# A nanobody interface on SpoIIID

The starting design was a 121-residue nanobody (VHH) lying against a largely helical surface of the sporulation transcriptional regulator SpoIIID.

Target sequence: MHDYIKERTVKIGKHVVETRKTVRTIAKEFGVSKSTVHKDLTERLPEINPELANQVKEVLEYHKAIRHLRGGEATRKKYKIEPKQEEQEESTVKPVG

Starting nanobody: QVQLQESGGGLVQPGGSLRLSCAASGRTSGIKAMSWFRQAPGKEREFVAVAMTSSGQTFYADSVQGRFTVSRDDAKNTVYLQMNSLKPEDTAVYYCAIVTADESGELSGYWGQGTQVTVSS

Here is the predicted structure of the unmutated complex.
């Protein structure tokens, strides 16, 4: 792994933990793509600094969990009533009430 | 599988305080996050605060930052929301929501029934 990628990865990881910003926001601030940030944090950082990677993972899981609780993603196509097929995959997160 | 019971809502004057509680019962292993959302009349439900279980980190919506504090009692699987300096704009039904993860890391969300908070003089 090239040294500049290692340095960027640690810098992004520390920034995520300090600011708790989303991958989208971090990508804008660092001038890299969202997929690059995600790869840095989930694939590269664990090899470099496992403890920091665990802290970052908690922030990423928080963002994923809150997005699911907001109820947008999994239900929008699933519960359009088309009598067929569909199979309809049940949402992995469901509000009660 | 998981039941949530909120309490602590009520009527309070502007500038006042309330403390909400939410107790989780049932199959409570794997709790990753315990959070609060709110829904004002005619508005969508919005995020308020969350406490992450493993790190203890907390996150807040900008509108409540500095006024609200989320905390946990791990022994009771209970999350609290201390609400200070309340404003009429904080009037809403407050919902407890938790996120659990199974052994494969799949997330599930559970919601409480809600408790009414009314800030009015």
């Amino acid at each position: 792994m090239h040294d500049y990628i290692k340095e960027r990865t640690v810098k992004i990881g520390k920034h995520v933990v300090e600011t708790r910003k989303t991958v989208r926001t971090i990508a804008k601030e660092f001038g890299v793509s969202k997929s690059t940030v995600h790869k840095d944090l989930t694939e590269r950082l664990p090899e470099i600094n496992p403890e920091l990677a665990n802290q970052v993972k908690e922030v990423l899981e928080y963002h994923k969990a809150i997005r699911h609780l907001r109820g947008g993603e999994a239900t929008r196509k699933k519960y359009k009533i088309e009598p067929k097929q569909e199979e309809q995959e049940e949402s992995t997160v469901k509000p009660v009430g | 599988q998981v039941q949530l019971q909120e309490s602590g809502g009520g009527l309070v004057q502007p500038g006042g305080s309330l403390r909400l509680s939410c107790a989780a019962s049932g199959r409570t292993s794997g709790i990753k996050a315990m959070s609060w959302f709110r829904q004002a009349p005619g508005k969508e439900r919005e995020f308020v605060a969350v406490a992450m279980t493993s790190s203890g980190q907390t996150f807040y919506a900008d509108s409540v930052q500095g006024r609200f504090t989320v905390s946990r009692d791990d022994a009771k699987n209970t999350v609290y929301l201390q609400m200070n300096s309340l404003k009429p704009e904080d009037t809403a039904v407050y919902y407890c929501a938790i996120v659990t993860a199974d052994e494969s890391g799949e997330l599930s969300g559970y919601w409480g029934q809600g408790t009414q908070v009314t800030v009015s003089s």

Residues are numbered sequentially along each chain, not by an antibody scheme. The nanobody's CDR2 covered target Glu58, Val59 and Tyr62 and reached Arg20 in a loop, while CDR3 lay against target Lys64, Ala65, His68 and Leu69. Framework residues Phe37, Phe47 and Trp111 added aromatic contacts, shared among target Tyr62, Ile66 and Leu69.

All structures and binding effects described here were computed, not measured. Each variant was built from the best design so far, called the baseline, and its mutations were carried forward only if it outperformed that design.

## CDR2 beside Tyr62

Introducing M52A and S55G into the binder sharply lowered its predicted affinity. In CDR2, Met52 had rested on target Tyr62 and Ser55 on target Glu58, but the variant could not be placed reliably. Shortening both side chains probably removed useful packing, although their separate effects were unknown.

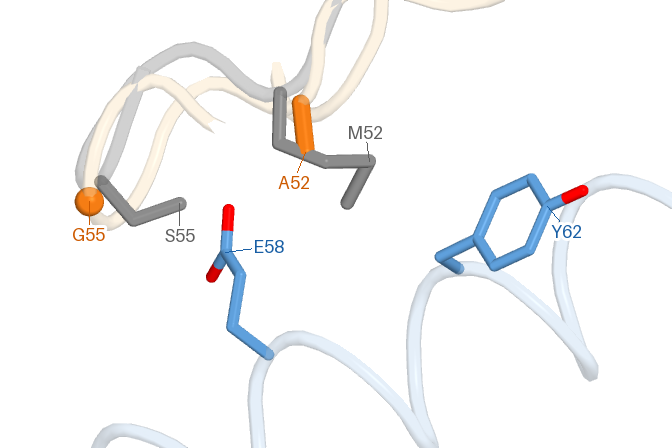
M52A and S55G near target Glu58 and Tyr62, with old side chains in gray, new ones in orange and target residues in blue. In every panel, a dashed line is a polar contact in that particular model; the description keeps to bonds found in a majority of the models.

The next mutation was M52R alone, and the computed outcome for binding was a steep decline. No dependable pose remained. Arginine is long and flexible like methionine, but its charged tip may be a poor substitute for a nonpolar contact with the ring of target Tyr62.

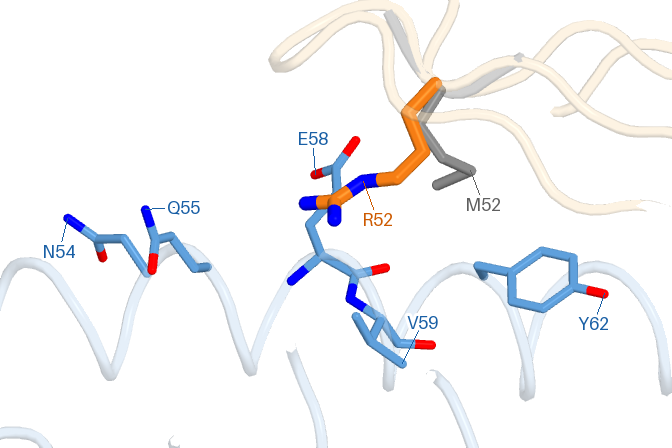
M52R with target Glu58, Val59 and Tyr62.

After F59R, the binder showed a large loss in predicted affinity relative to the baseline. Phe59 of CDR2 had lain against target Arg20, Val59 and Tyr62, whereas the variant's position was uncertain. The mutation removed an aromatic ring and would have brought a positive charge near target Arg20, either of which could be unfavorable.

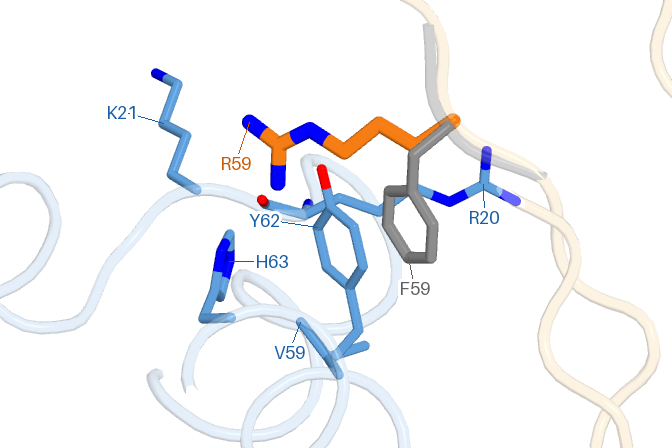
F59R with target Arg20, Val59 and Tyr62.

## CDR1 and CDR3

K32I seemed not to matter for modelled binding. The pose moved, but neither lysine nor isoleucine at this CDR1 position made lasting contact with the target, consistent with the neutral result. Lys32 was retained.

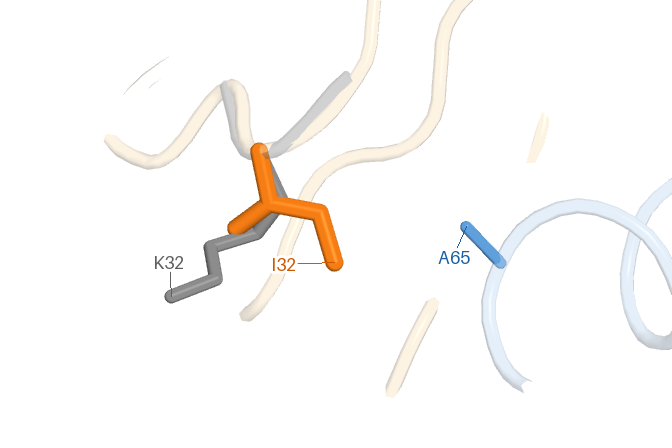
K32I with target Ala65.

Introducing V99P and G109E into CDR3 lowered the predicted affinity. Val99 had contacted target Ala65 and Leu69, and Gly109 had grazed Leu69, but the variant lacked a well-defined pose. Proline restricts the backbone, and glutamate adds bulk and charge beside a hydrophobic residue, so either mutation could have been responsible.

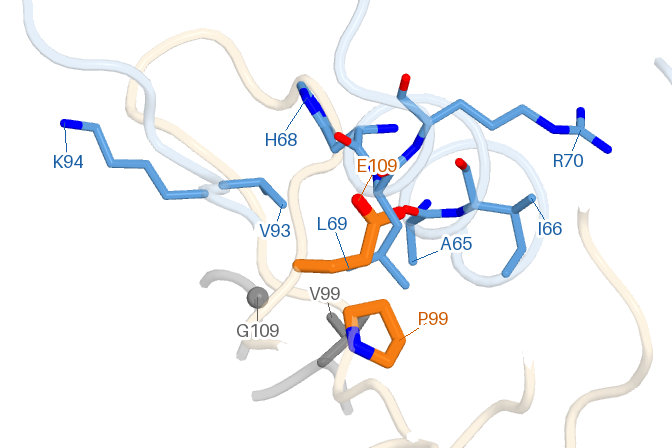
V99P and G109E with target Ala65, His68 and Leu69.

CDR3 next received S104R and E106R, and the computed outcome for binding was an improvement. Neither position touched the target consistently, before or after, so direct contacts did not explain the gain. The loop became more positive and the pose shifted, suggesting an indirect effect that could not be assigned to either arginine. Both entered the baseline.

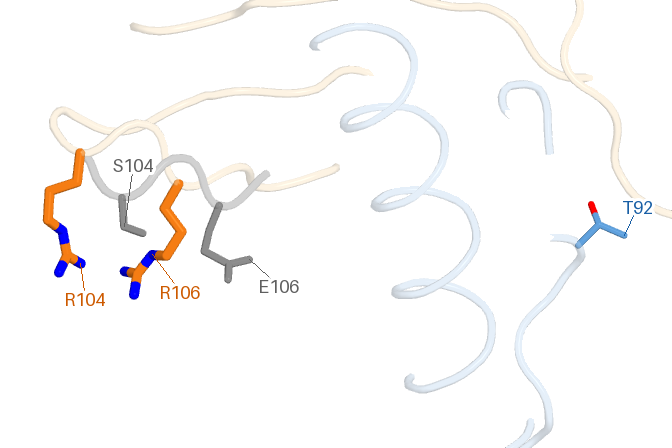
S104R and E106R with target Thr92.

After G109Y, predicted affinity fell far below that of the new baseline. Gly109 had only brushed target His68 and Leu69, and with tyrosine there the complex had no reliable arrangement. A residue with little contact can still matter: glycine may have left necessary room or allowed a backbone shape that CDR3 needed.

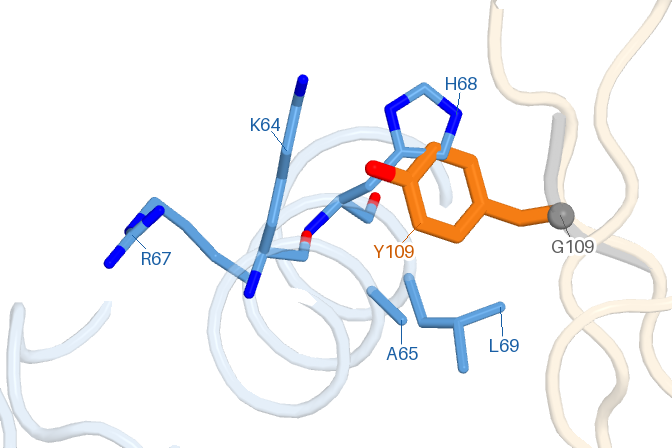
G109Y with target His68 and Leu69.

## Packing along the helical face

F59L seemed to hurt modelled binding severely. The CDR2 contacts with target Arg20, Val59 and Tyr62 gave way to an uncertain pose. Because leucine is also hydrophobic, this result and that of F59R suggested that the site depended on the broad, flat ring of phenylalanine.

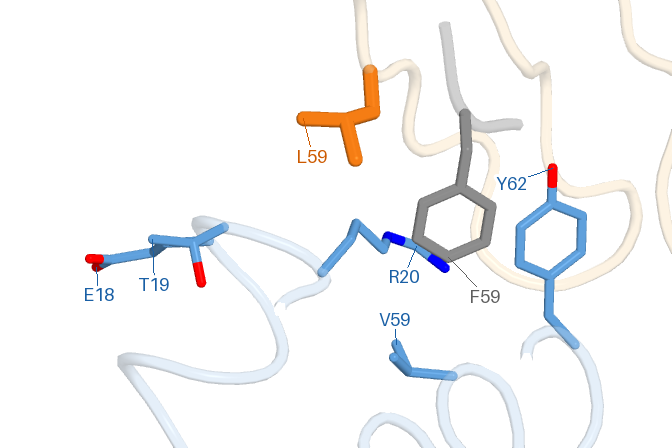
F59L with target Arg20, Val59 and Tyr62.

Introducing A97T at the base of CDR3 reduced the predicted affinity. Alanine had sat against target Leu69, whereas threonine scarcely reached it in the shifted pose. The branched, partly polar side chain apparently fitted less well than a methyl group, so a larger residue gave less contact.

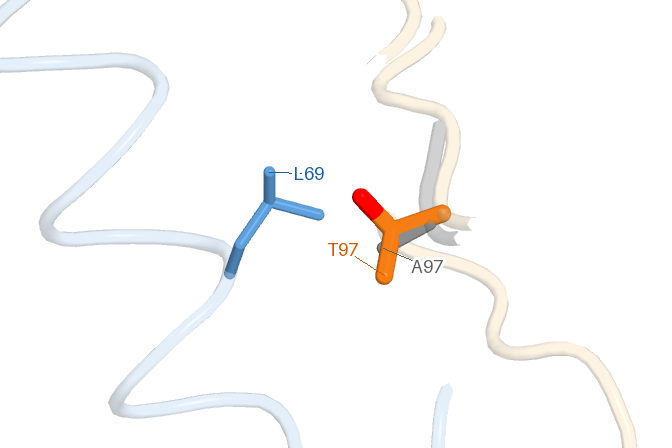
A97T with target Leu69.

Another CDR3 mutation was L107A, for which the computed outcome was a decline in binding. In the baseline, Leu107 lay against target Lys64 and His68 and made a backbone hydrogen bond to His68. Alanine preserved both interactions with His68 but lost Lys64 as the pose moved. Leucine's longer side chain probably supplied useful packing against the hydrocarbon stem of that lysine.

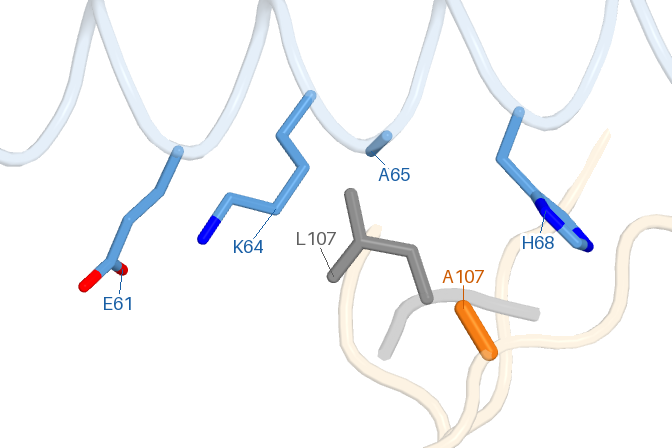
L107A with target Lys64 and His68.

After S55L, the binder showed a large gain in predicted affinity, and this variant became the baseline. Ser55 had touched only target Glu58. In a shifted pose, leucine extended the contact to target Asn54 and Gln55, while its backbone formed a hydrogen bond to Glu58.

Its CDR2 neighbors also gained interactions. The backbones of binder Ser54 and Gln57 bonded to target Glu58, and the Gln57 side chain bonded to the backbone of target Gln55. The added packing may have settled the loop where its backbone could engage the glutamate, showing how a nonpolar residue can suit a polar surface.

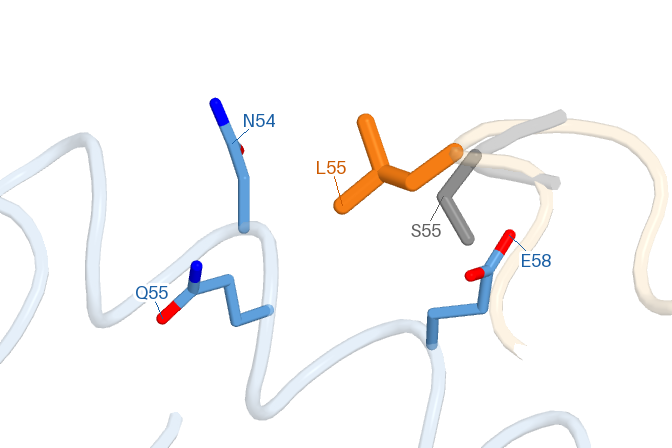
S55L with target Asn54, Gln55 and Glu58.

## The Tyr62 patch and the CDR3 flank

V50Y seemed to hurt modelled binding greatly. Val50 of CDR2 had rested on target Tyr62, and its replacement left no trustworthy pose. Binder Phe47, Met52 and Phe59 already surrounded that tyrosine, so there was probably too little room for another ring.

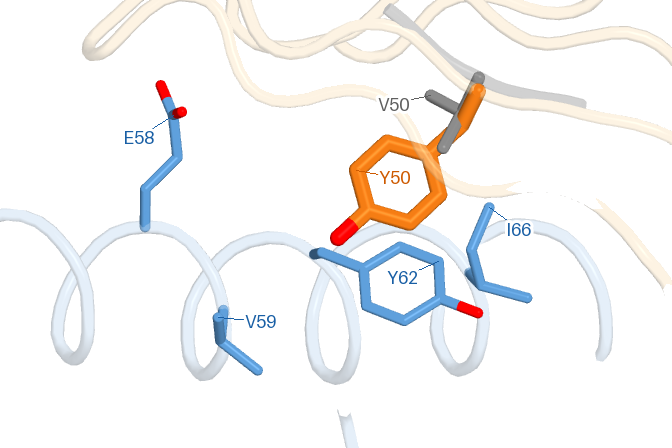
V50Y with target Tyr62 and Ile66.

Introducing F59N and G109N together lowered the predicted affinity drastically, and the binder's placement became uncertain. The first mutation removed the ring lying on target Arg20, Val59 and Tyr62, and the second added a side chain near target His68 and Leu69. Both positions had already proved sensitive, and their contributions could not be separated here.

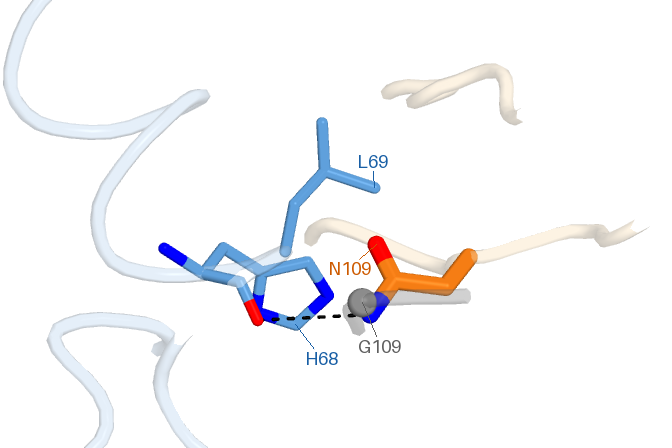
G109N with target His68 and Leu69.

M52R was then made in the baseline containing Leu55, and the computed outcome for binding was again a steep decline. Met52 by now contacted target Glu58 and Glu61 as well as Tyr62. Those glutamates might have seemed suitable partners for arginine, yet no stable placement emerged. Methionine's uncharged packing apparently mattered more than a possible salt bridge.

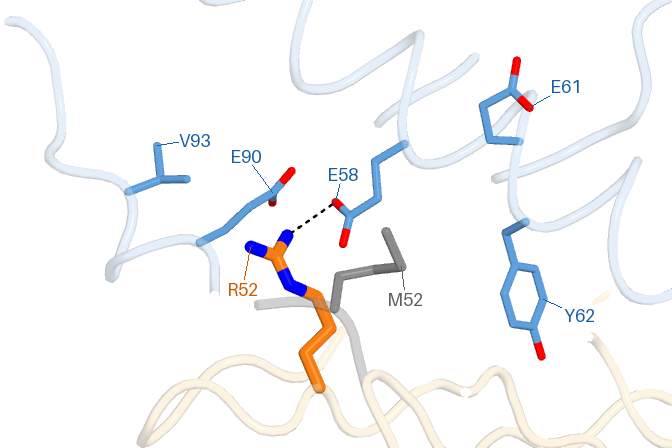
M52R with target Glu58, Glu61 and Tyr62.

After V50I and F59L, the binder showed a large loss in predicted affinity and had no reliable pose. Both original CDR2 residues had contacted target Tyr62, with Phe59 also reaching Arg20 and Val59. F59L alone had been very damaging in an earlier baseline, so isoleucine offered no evident rescue, and its own effect remained unknown.

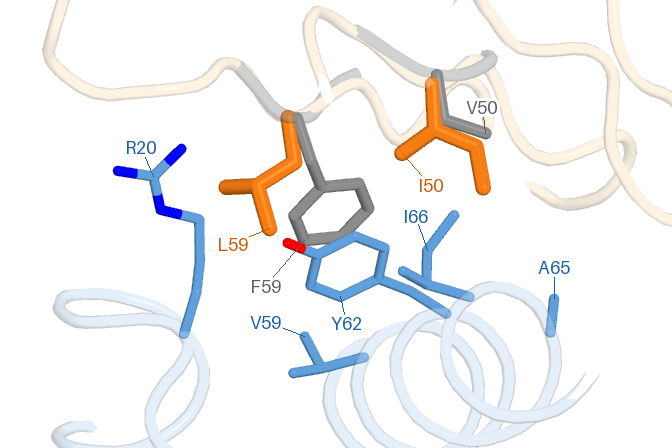
V50I and F59L with target Arg20, Val59 and Tyr62.

## The surfaces around Lys64, Ala65 and Glu58

The pair L55Y and L107R seemed to hurt modelled binding. In the shifted pose, binder Tyr55 kept its packing and backbone hydrogen bond with target Glu58 but lost Asn54 and Gln55. Binder Arg107 still touched target His68 and gained a salt bridge to Glu61. However, it lost the backbone bond to His68 and, instead of packing against Lys64, brought a like charge close to it. The salt bridge evidently did not offset the combined costs, though neither mutation could be blamed alone.

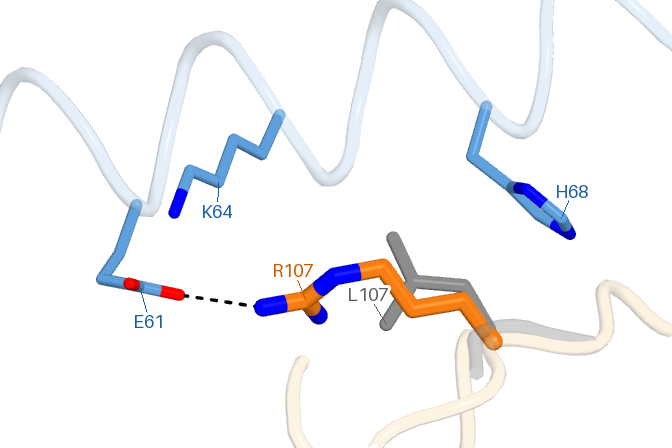
L107R with target Glu61, Lys64 and His68.

Introducing A33D into CDR1 greatly lowered the predicted affinity. Ala33 had made only glancing contact with target Ala65, and the aspartate variant could not be positioned with confidence. A carboxylate may have been costly to bury beside that small nonpolar residue, particularly with target Glu61 nearby.

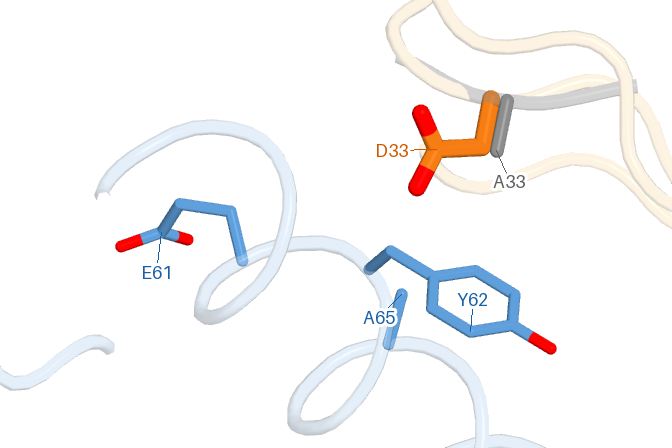
A33D with target Glu61, Tyr62 and Ala65.

CDR2 next received Q57M, and the computed outcome for binding was an improvement. Glutamine had made side-chain hydrogen bonds to target Glu58 and to the backbone of target Gln55. Methionine gave these up while keeping the packing and backbone bond with Glu58. The contacts did not fully explain the gain, but the lost bonds may have barely repaid the cost of stripping water from glutamine's amide. Met57 joined the baseline.

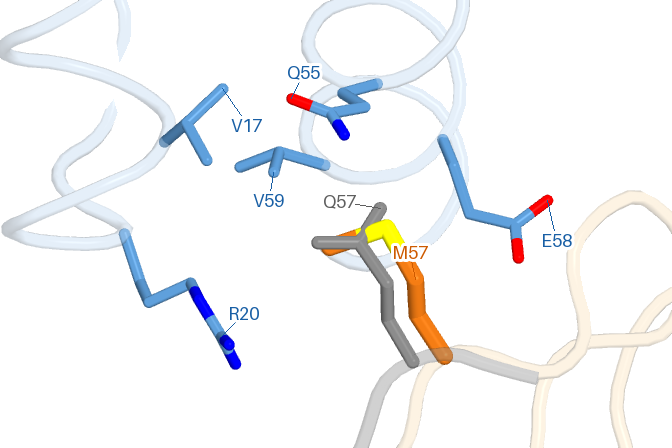
Q57M with target Gln55, Glu58 and Val59.

After Y110F, the binder showed parity with the baseline in predicted affinity. Tyr110 of CDR3 had no persistent target contact, and phenylalanine only skimmed target Leu69 in a shifted pose. Removing the hydroxyl apparently changed little, and the mutation was not kept.

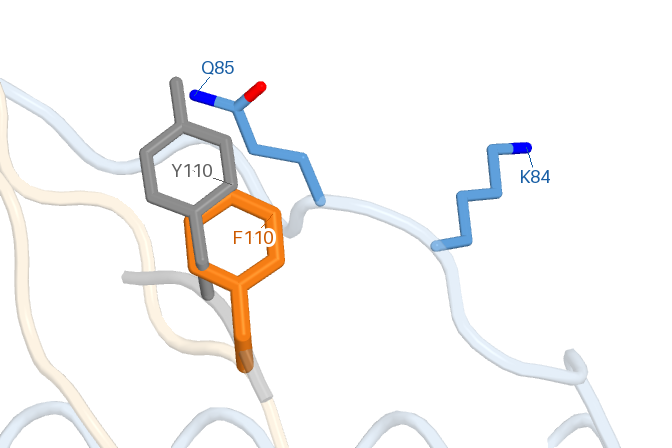
Y110F with target Lys84 and Gln85.

## The resulting complex

The best design combined S55L, Q57M, S104R and E106R. Its interface was modelled with confidence, and it was predicted to bind far better than the starting nanobody.

Final sequence: QVQLQESGGGLVQPGGSLRLSCAASGRTSGIKAMSWFRQAPGKEREFVAVAMTSLGMTFYADSVQGRFTVSRDDAKNTVYLQMNSLKPEDTAVYYCAIVTADERGRLSGYWGQGTQVTVSS

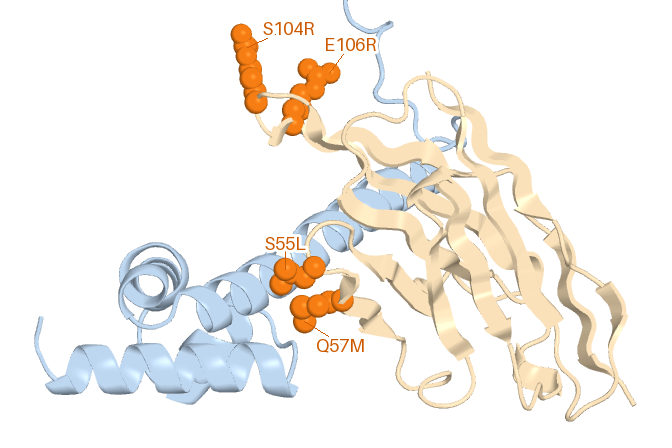
The whole final complex, with the target in pale blue, the binder in pale orange and side chains that differ from the start as orange spheres.

## What SpoIIID wants from a binder

The predictions favored close, uncharged packing around target Tyr62, with an aromatic Phe59, a compact Val50 and a flexible Met52 on the binder. Near target Glu58, they favored leucine at binder position 55 and methionine at 57, in a loop whose backbone at positions 54 through 57 formed hydrogen bonds to the glutamate.

Around target Leu69, the preferred design kept a small Ala97, a nonpolar Val99 and Gly109, with Leu107 spanning target Lys64 and His68. The arginine pair at binder positions 104 and 106 was also favored, although no direct contact explained why.

Other contacts were present but were never tested by mutation. Binder Phe37, Phe47 and Trp111 covered the hydrophobic face, and the backbone of binder Thr58 bonded to target Arg20. Binder Glu44 and Arg45 formed salt bridges with target Lys77 and Glu73, respectively.

The predictions argued against charged replacements at binder positions 33, 52 and 59, loss of the ring at 59, shortening at 107, and added bulk at 50, 97 or 109. On this surface, they favored preserving a snug central fit and extending nonpolar contact at its CDR2 edge.